# A nanobody against a DUF1488 domain-containing protein

The target was a DUF1488 domain-containing protein from Nitrobacteraceae.

Target sequence: MALTDAGFTDYDIDRSVVLFTMMDDTTSVPCAISTDAMDQIEGVKRTSASQREQQFLRLRDKIGERASQKFIAVELEGKPPGIILRAIDFRG

Starting nanobody, numbered sequentially along the chain: QVQLVESGGGLVQPGGSLRLSCAASRSVSNLYLMGWYRQAPGKERESVASHIRGRGTKYADSVKGRFTISRDNAKNTVYLQMNSLKPEDTAVYYCTTGYPGEPGFSWGQGTQVTVSS

In silico complex, binder last:
């Protein structure tokens, strides 16, 4: 993987995303994944807010791989720019 | 925090050329990331040209051979040279930068490019 060390930062309940960072050497790349994307990966309908960090940690390798792919493709979005992963990013 | 101001957009006929400038409030000599993105009405923002330190420069297939990203360290400016412009290049163009060892990347304000007969 081009990026490493997918690191949980926070669960933003208002935006329904888990915030995390990926590393390229000493440079951190800001990232987010929607809770819907994580639930889709695990095949569940919902996950409690208190379980979101543990859910992220279970999925860390898959999340990190996809974030790295989008970063290398330079698919930055949001304000400020970063990598945002949604359910569609894990379909096919 | 860096401020990025794009300029050089405008109206141009198909086949014409423009050079976009992105004036940065900090040095551009040690960037981790420098890039240009564009967004046409009703479409998602897309990468046009991007350079990541240690990983090279990437151009969108639709602009390869026509567009070139570059920088002038003395002027703290990143450029996008756009040649052989087509109507489908019409969009707002945004500069982005990132610095090594620092959190966060930045967008500029955008400059409009319109390619029309």
């Amino acid at each position: 993987m081009a990026l490493t060390d997918a690191g949980f930062t926070d669960y933003d309940i208002d935006r329904s995303v888990v915030l995390f960072t990926m590393m390229d050497d000493t440079t951190s790349v800001p990232c987010a994944i929607s809770t819907d994307a994580m639930d889709q990966i695990e095949g569940v309908k919902r996950t409690s807010a208190s379980q979101r960090e543990q859910q992220f940690l279970r999925l860390r390798d898959k999340i990190g791989e996809r974030a790295s792919q989008k970063f290398i493709a330079v698919e930055l979005e949001g304000k400020p720019p970063g990598i945002i992963l949604r359910a569609i990013d894990f379909r096919g | 925090q860096v401020q990025l101001v794009e300029s050089g957009g405008g109206l141009v006929q198909p086949g014409g050329s423009l050079r976009l400038s992105c004036a940065a409030s900090r040095s551009v000599s040690n960037l981790y990331l420098m890039g240009w993105y564009r967004q046409a009405p009703g479409k998602e923002r897309e990468s046009v040209a991007s350079h990541i330190r240690g990983r090279g420069t990437k151009y969108a297939d639709s602009v390869k051979g026509r567009f070139t990203i570059s920088r002038d360290n003395a002027k703290n400016t990143v450029y996008l040279q756009m040649n052989s412009l087509k109507p489908e290049d019409t969009a707002v163009y945004y500069c982005t930068t990132g610095y090594p060892g620092e959190p966060g990347f930045s967008w500029g304000q955008g400059t409009q490019v319109t390619v029309s007969s």

All structures and binding outcomes here are computed predictions, not experimental measurements.

## Around target F71 and the CDR3 loop

Under I52S, predicted affinity fell far below that of the starting design, the first reference. Binder I52, in CDR2, had packed against F71 in a target helix, and the serine candidate could not be placed with confidence. Serine is short and polar, so it probably left that aromatic ring without its hydrophobic partner.

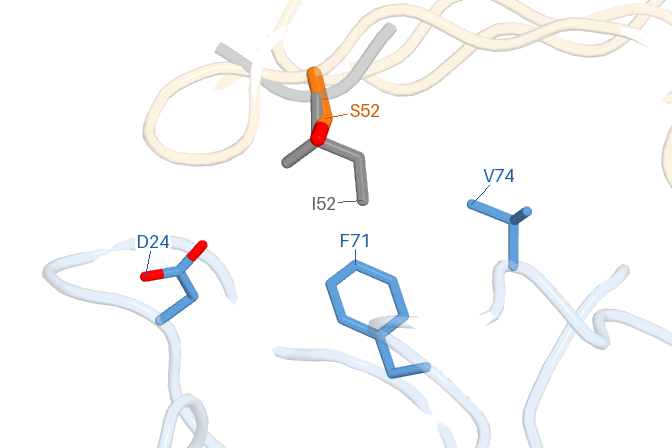
I52S laid onto the reference pose near target D24, F71 and V74, with the old side chain gray, the new one orange and target residues blue. Each close-up shows one of several predicted models, with close polar atoms joined by dashes; a bond that most other predictions lack is treated as absent in the text.

The binder bearing L33V+F105N was predicted to engage the target far less tightly than the reference, and its position was uncertain. L33 in CDR1 had only grazed target L76, whereas F105 in CDR3 had rested on a nonpolar patch formed by target V29, P30, F71, L76 and P81. A small amide suits such a surface poorly, making F105N the likelier cause, though the substitutions were not separated.

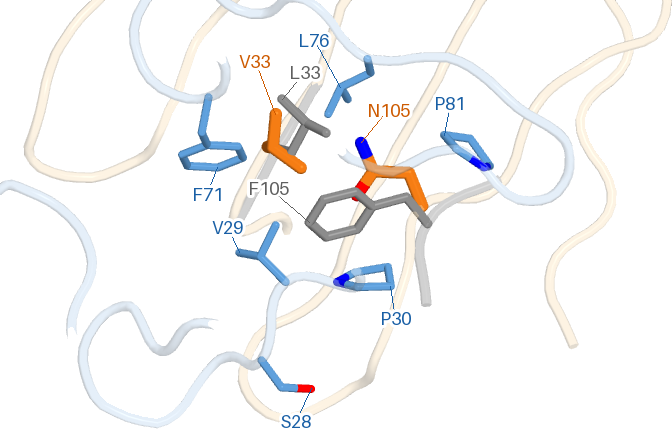
L33V+F105N laid onto the reference pose, with target V29, P30, F71, L76 and P81.

Y99N+S106R was probably a wash for predicted binding. These CDR3 positions skimmed target T27 and P81, respectively, both before and after. Binder G101 lost its backbone hydrogen bond to target T27, and F105 its packing on target L76, with no evident net cost. The reference stayed.

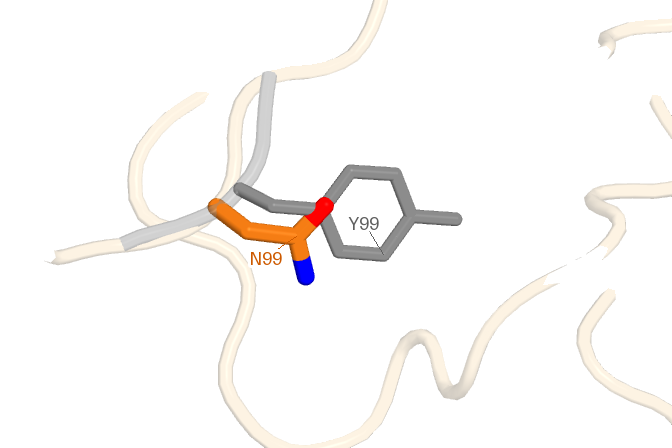
The Y99N site, with no target residue close enough to be drawn.

L33W+I52L+F105W yielded a candidate expected to grip the target far less firmly than the reference. No reliable arrangement emerged to show what had replaced I52 against target F71, or F105 on the nonpolar patch. All the new residues were hydrophobic, so shape or crowding was a plausible problem, but it could not be pinned on any one of them.

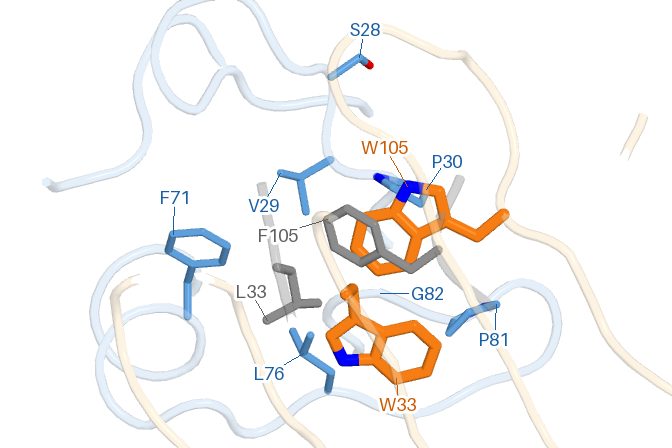
L33W and F105W beside target V29, P30, F71, L76 and P81.

With T96I+P103N, the candidate was predicted to bind more strongly than the reference. Both positions lie in CDR3. Binder T96 had scarcely reached target P81, but isoleucine packed against it, a natural match for a nonpolar proline ring. Likewise, N103 settled against target S28 where P103 had only brushed it. Binder S50 lost its packing on target V74, and W107 on target L76. Either substitution could have supplied the gain, and both were carried into the new reference.

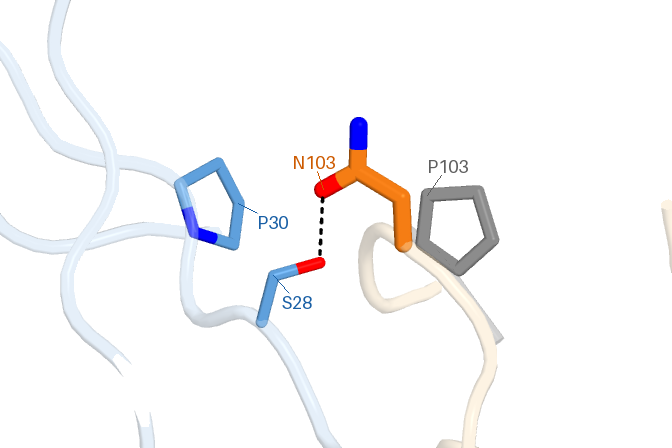
P103N next to target S28 and P30.

## The binder's aromatic residues and the target helix

Y32R pushed predicted binding sharply downward. In CDR1, binder Y32 had hydrogen-bonded to target D24 while packing on D24, T27 and F71. Arginine might in principle have paired with the aspartate, but no dependable complex was found. The site seemed to need a flat ring and a hydroxyl together, which a flexible, charged chain could not provide.

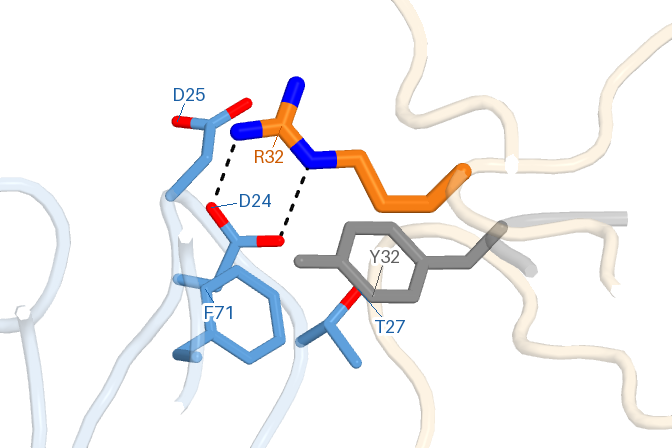
Y32R among target D24, D25, T27 and F71.

Under F105Y, computed affinity dropped steeply, and the binding geometry became uncertain. In this reference, binder F105 lay on target V29, P30, L76 and P81. Tyrosine adds only a hydroxyl at the ring's tip, which suggested that a polar group was hard to accommodate at that point in the patch.

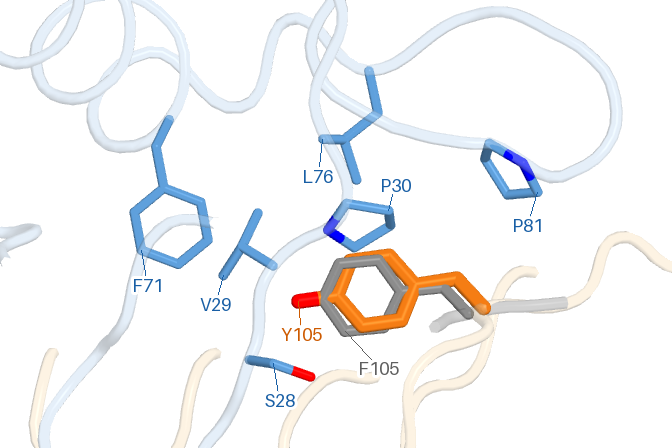
F105Y with target V29, P30, F71, L76 and P81.

The binder bearing K58I was expected to engage the target more tightly than the reference. In CDR2, K58 had hydrogen-bonded to the backbone of target I72, while isoleucine made only glancing contact with target I72 and V74. Elsewhere, binder S50 regained its packing on V74, G104 formed a backbone-to-backbone hydrogen bond with target S28, and F105 lost its packing on target P30. The new side chain's own contacts hardly explained the gain; removing a charge from beside hydrophobic residues may have helped. This candidate became the reference.

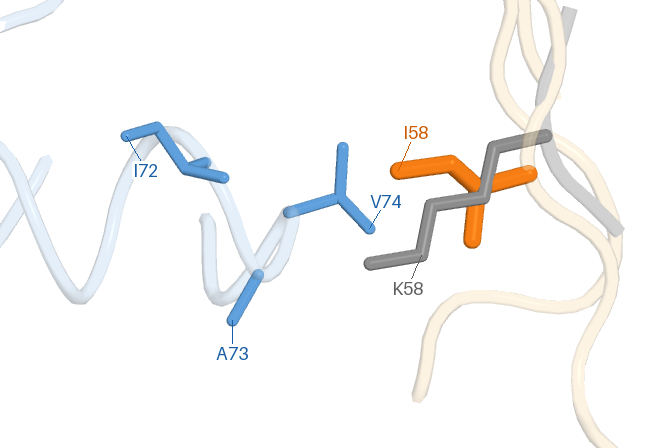
K58I alongside target I72, A73 and V74.

## CDR3 along the target strand

G104T+F105H was, by prediction, a severe impairment, with no trustworthy placement on the target. Binder G104 had bonded to the backbone of S28 in a target strand, and F105 had covered target V29, F71, L76 and P81. Branched threonine could have restricted the loop, and histidine is smaller and more polar than phenylalanine. Either might have been responsible.

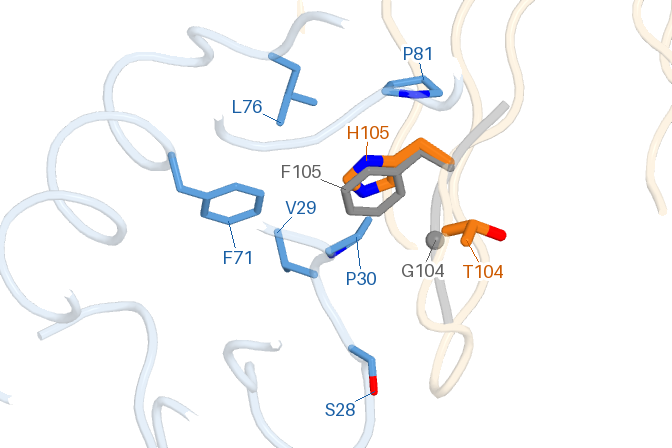
G104T+F105H laid onto the reference pose, with target S28, V29, P30, F71, L76 and P81.

N103A+F105Y gave a candidate modelled to hold the target much less firmly than the reference, again without a well-defined complex. Alanine removed most of the binder side chain that had packed on target S28. Since F105Y had already been very costly alone, the tyrosine could have been enough, and little could be concluded about N103A.

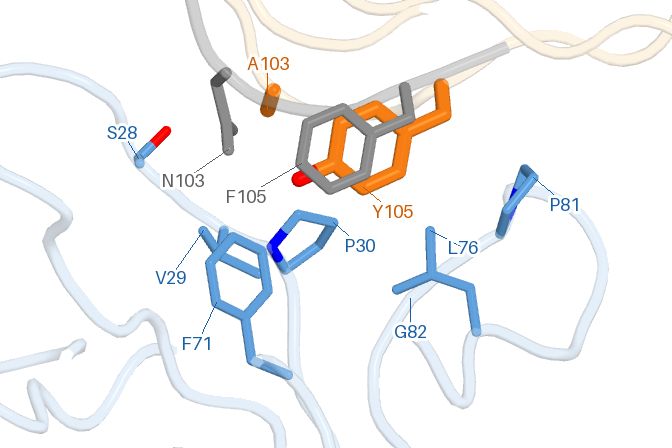
N103A+F105Y near target S28, V29, P30, F71, L76 and P81.

With E102Q+F105V, the candidate was computed to bind far more weakly than the reference, and its orientation was unresolved. Binder E102 had bonded to target S28 through its backbone, something glutamine could also do. Valine, however, lacks the reach of F105 across the nonpolar patch. That pointed to the lost ring, without isolating it.

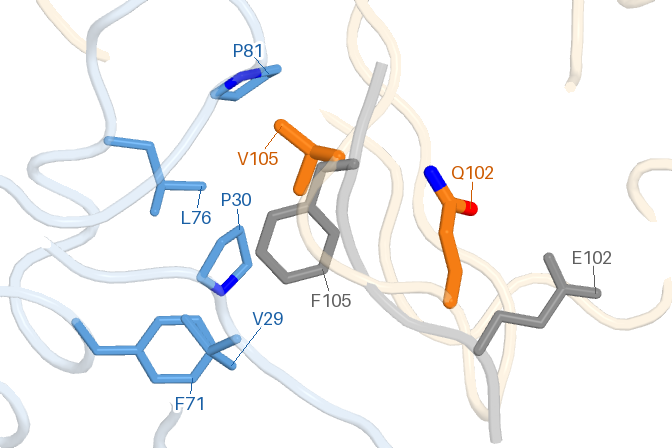
E102Q+F105V laid onto the reference pose, with target V29, P30, F71, L76 and P81.

Y99F+P100K+F105W moved predicted binding essentially nowhere, and the reference stayed. Binder position 99 lost its faint contact with target T27, while K100 packed on T27, which proline had just grazed, and hydrogen-bonded to target T26. W105 covered target V29, P30, L76 and P81, but no longer F71. Binder R55 gained packing on F71, as did I96 and W107 on L76. Against that, binder G101 lost its hydrogen bond to T27, and E102 and N103 their contacts with target S28.

Gains and losses apparently balanced. Tryptophan could therefore fit at position 105 in this company, so its size alone did not explain the result of L33W+I52L+F105W.

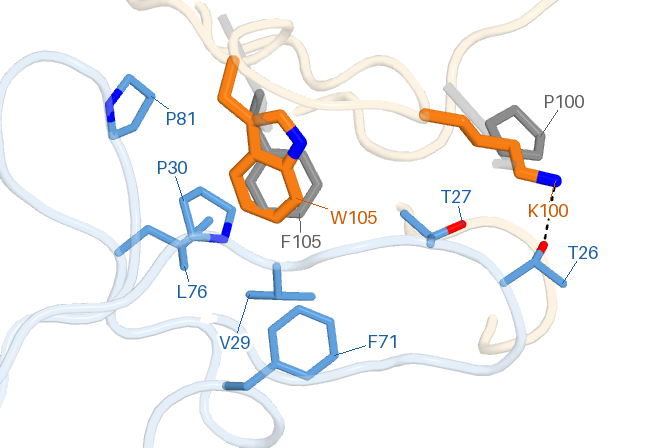
P100K and F105W with target T26, T27, V29, P30, F71, L76 and P81.

## The rim at target P81 and D24

Under S106L, predicted affinity went down. Leucine touched target P81 as lightly as the binder's serine had, so the extra hydrophobic bulk bought no packing. Meanwhile, binder E102 lost its backbone hydrogen bond with target S28, and N103 its packing there. The cost may have come indirectly, through a shift in CDR3.

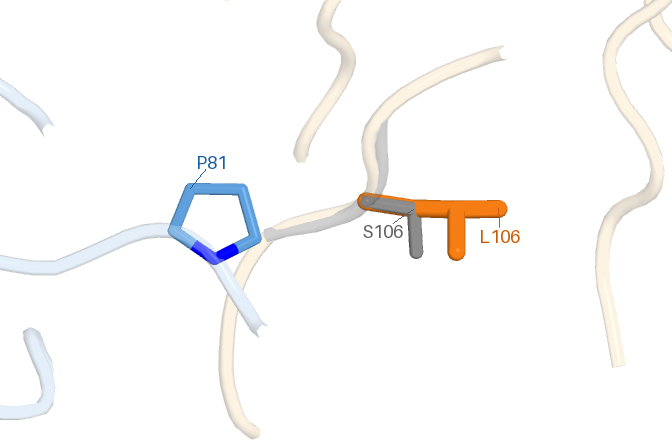
S106L beside target P81.

The binder bearing R55T was predicted to engage the target much less tightly than the reference. In CDR2, R55 had formed a salt bridge with target D24, packed on target A2 and hydrogen-bonded to the A2 backbone. Threonine merely packed on target M1, and binder N103 also came away from target S28. Short and uncharged, threonine could not replace the pairing with the aspartate, which probably accounted for much of the loss.

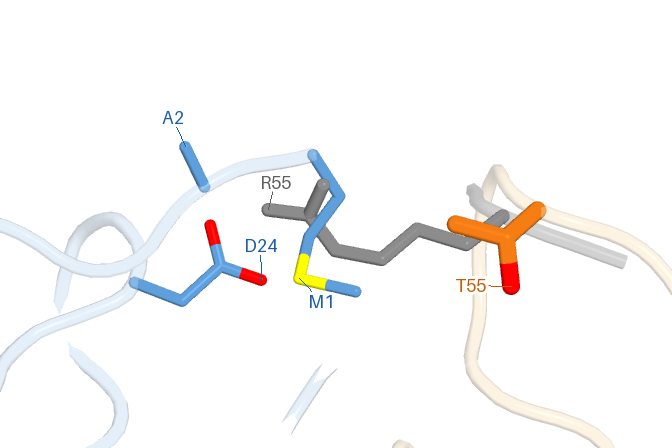
R55T near target M1, A2 and D24.

I96L+E102N+G104A was a probable improvement in modelled binding. Binder L96 kept the packing on target P81. N102 hydrogen-bonded to target S28, replacing the backbone-to-backbone bond made by E102, while A104 had no consistent target contact. Binder G101 exchanged its bond to target T27 for backbone pairing with T26 and S28, and a further bond to S28. N103 stopped packing on S28, and F105 on target F71.

CDR3 seemed to have found a better fit along the target strand, although no single substitution could be credited. All three were carried into the new reference.

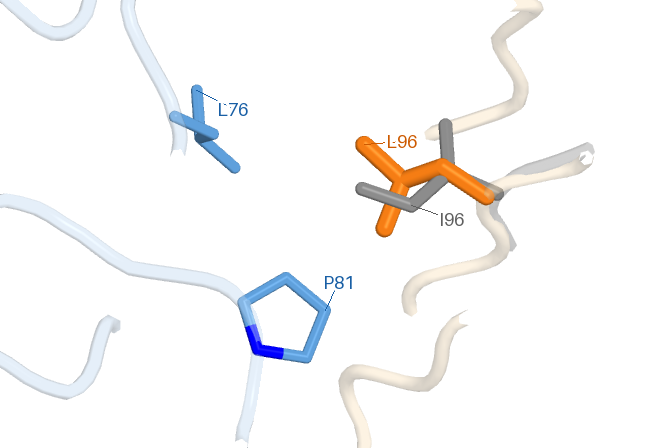
I96L with target L76 and P81.

S106Y yielded a candidate expected to grip the target about as firmly as the reference, and it was not retained. Tyrosine, like serine, only skimmed target P81, and binder W107 lost its packing on target L76. The contacts gave no clear reason why leucine had been costly here when the larger tyrosine was not.

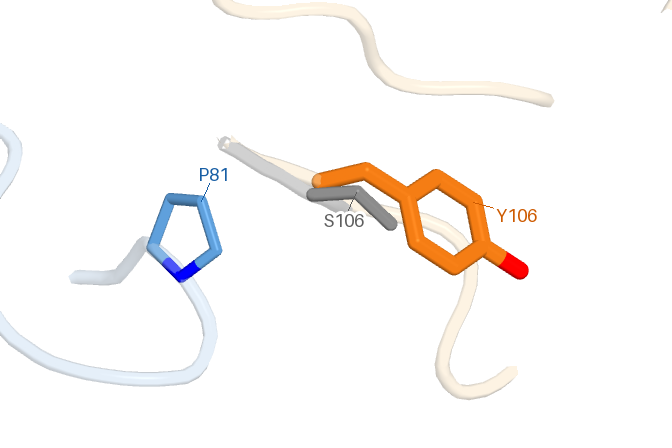
S106Y beside target P81.

## The whole interface

The best design carried K58I+T96L+E102N+P103N+G104A relative to the start. It was predicted to bind far better than the starting nanobody, with a confidently modelled interface.

Final sequence: QVQLVESGGGLVQPGGSLRLSCAASRSVSNLYLMGWYRQAPGKERESVASHIRGRGTIYADSVKGRFTISRDNAKNTVYLQMNSLKPEDTAVYYCLTGYPGNNAFSWGQGTQVTVSS

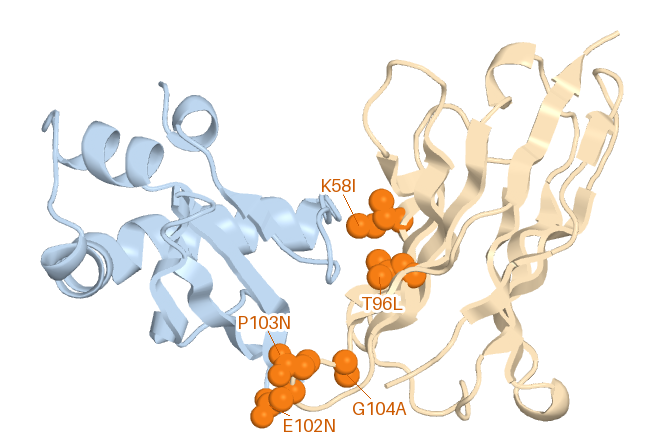
The final complex, with the target pale blue, the binder pale orange and side chains that differ from the start as orange spheres.

The predictions favored a large, nonpolar aromatic at binder position 105, lying over target V29, P30, L76 and P81. Phenylalanine served throughout, and tryptophan was tolerated in one combination. Tyrosine was costly even alone, and every candidate with asparagine, histidine or valine there fared badly, though each carried another change. Nearby, the favored designs kept W107 against target L76, E77 and P81, and had an aliphatic residue at position 96 against P81.

Around target D24 and F71, the predictions favored keeping binder Y32 for its ring and hydroxyl, R55 for its salt bridge, and I52 for its hydrophobic packing. Arginine at 32, threonine at 55 and serine at 52 were each strongly disfavored. Beside target I72 and V74, isoleucine was preferred to lysine at binder position 58. Binder Y37, S47 and S50 also met V74, but were never varied.

Along target T26 to S28, the favored CDR3 offered hydrogen bonds from the backbones of G101 and N103 and from N102. Positions 99 and 106 stayed peripheral, and added bulk at 106 brought no predicted benefit. Overall, the predictions favored preserving the aromatic contacts and the salt bridge while adjusting how CDR3 met the target strand.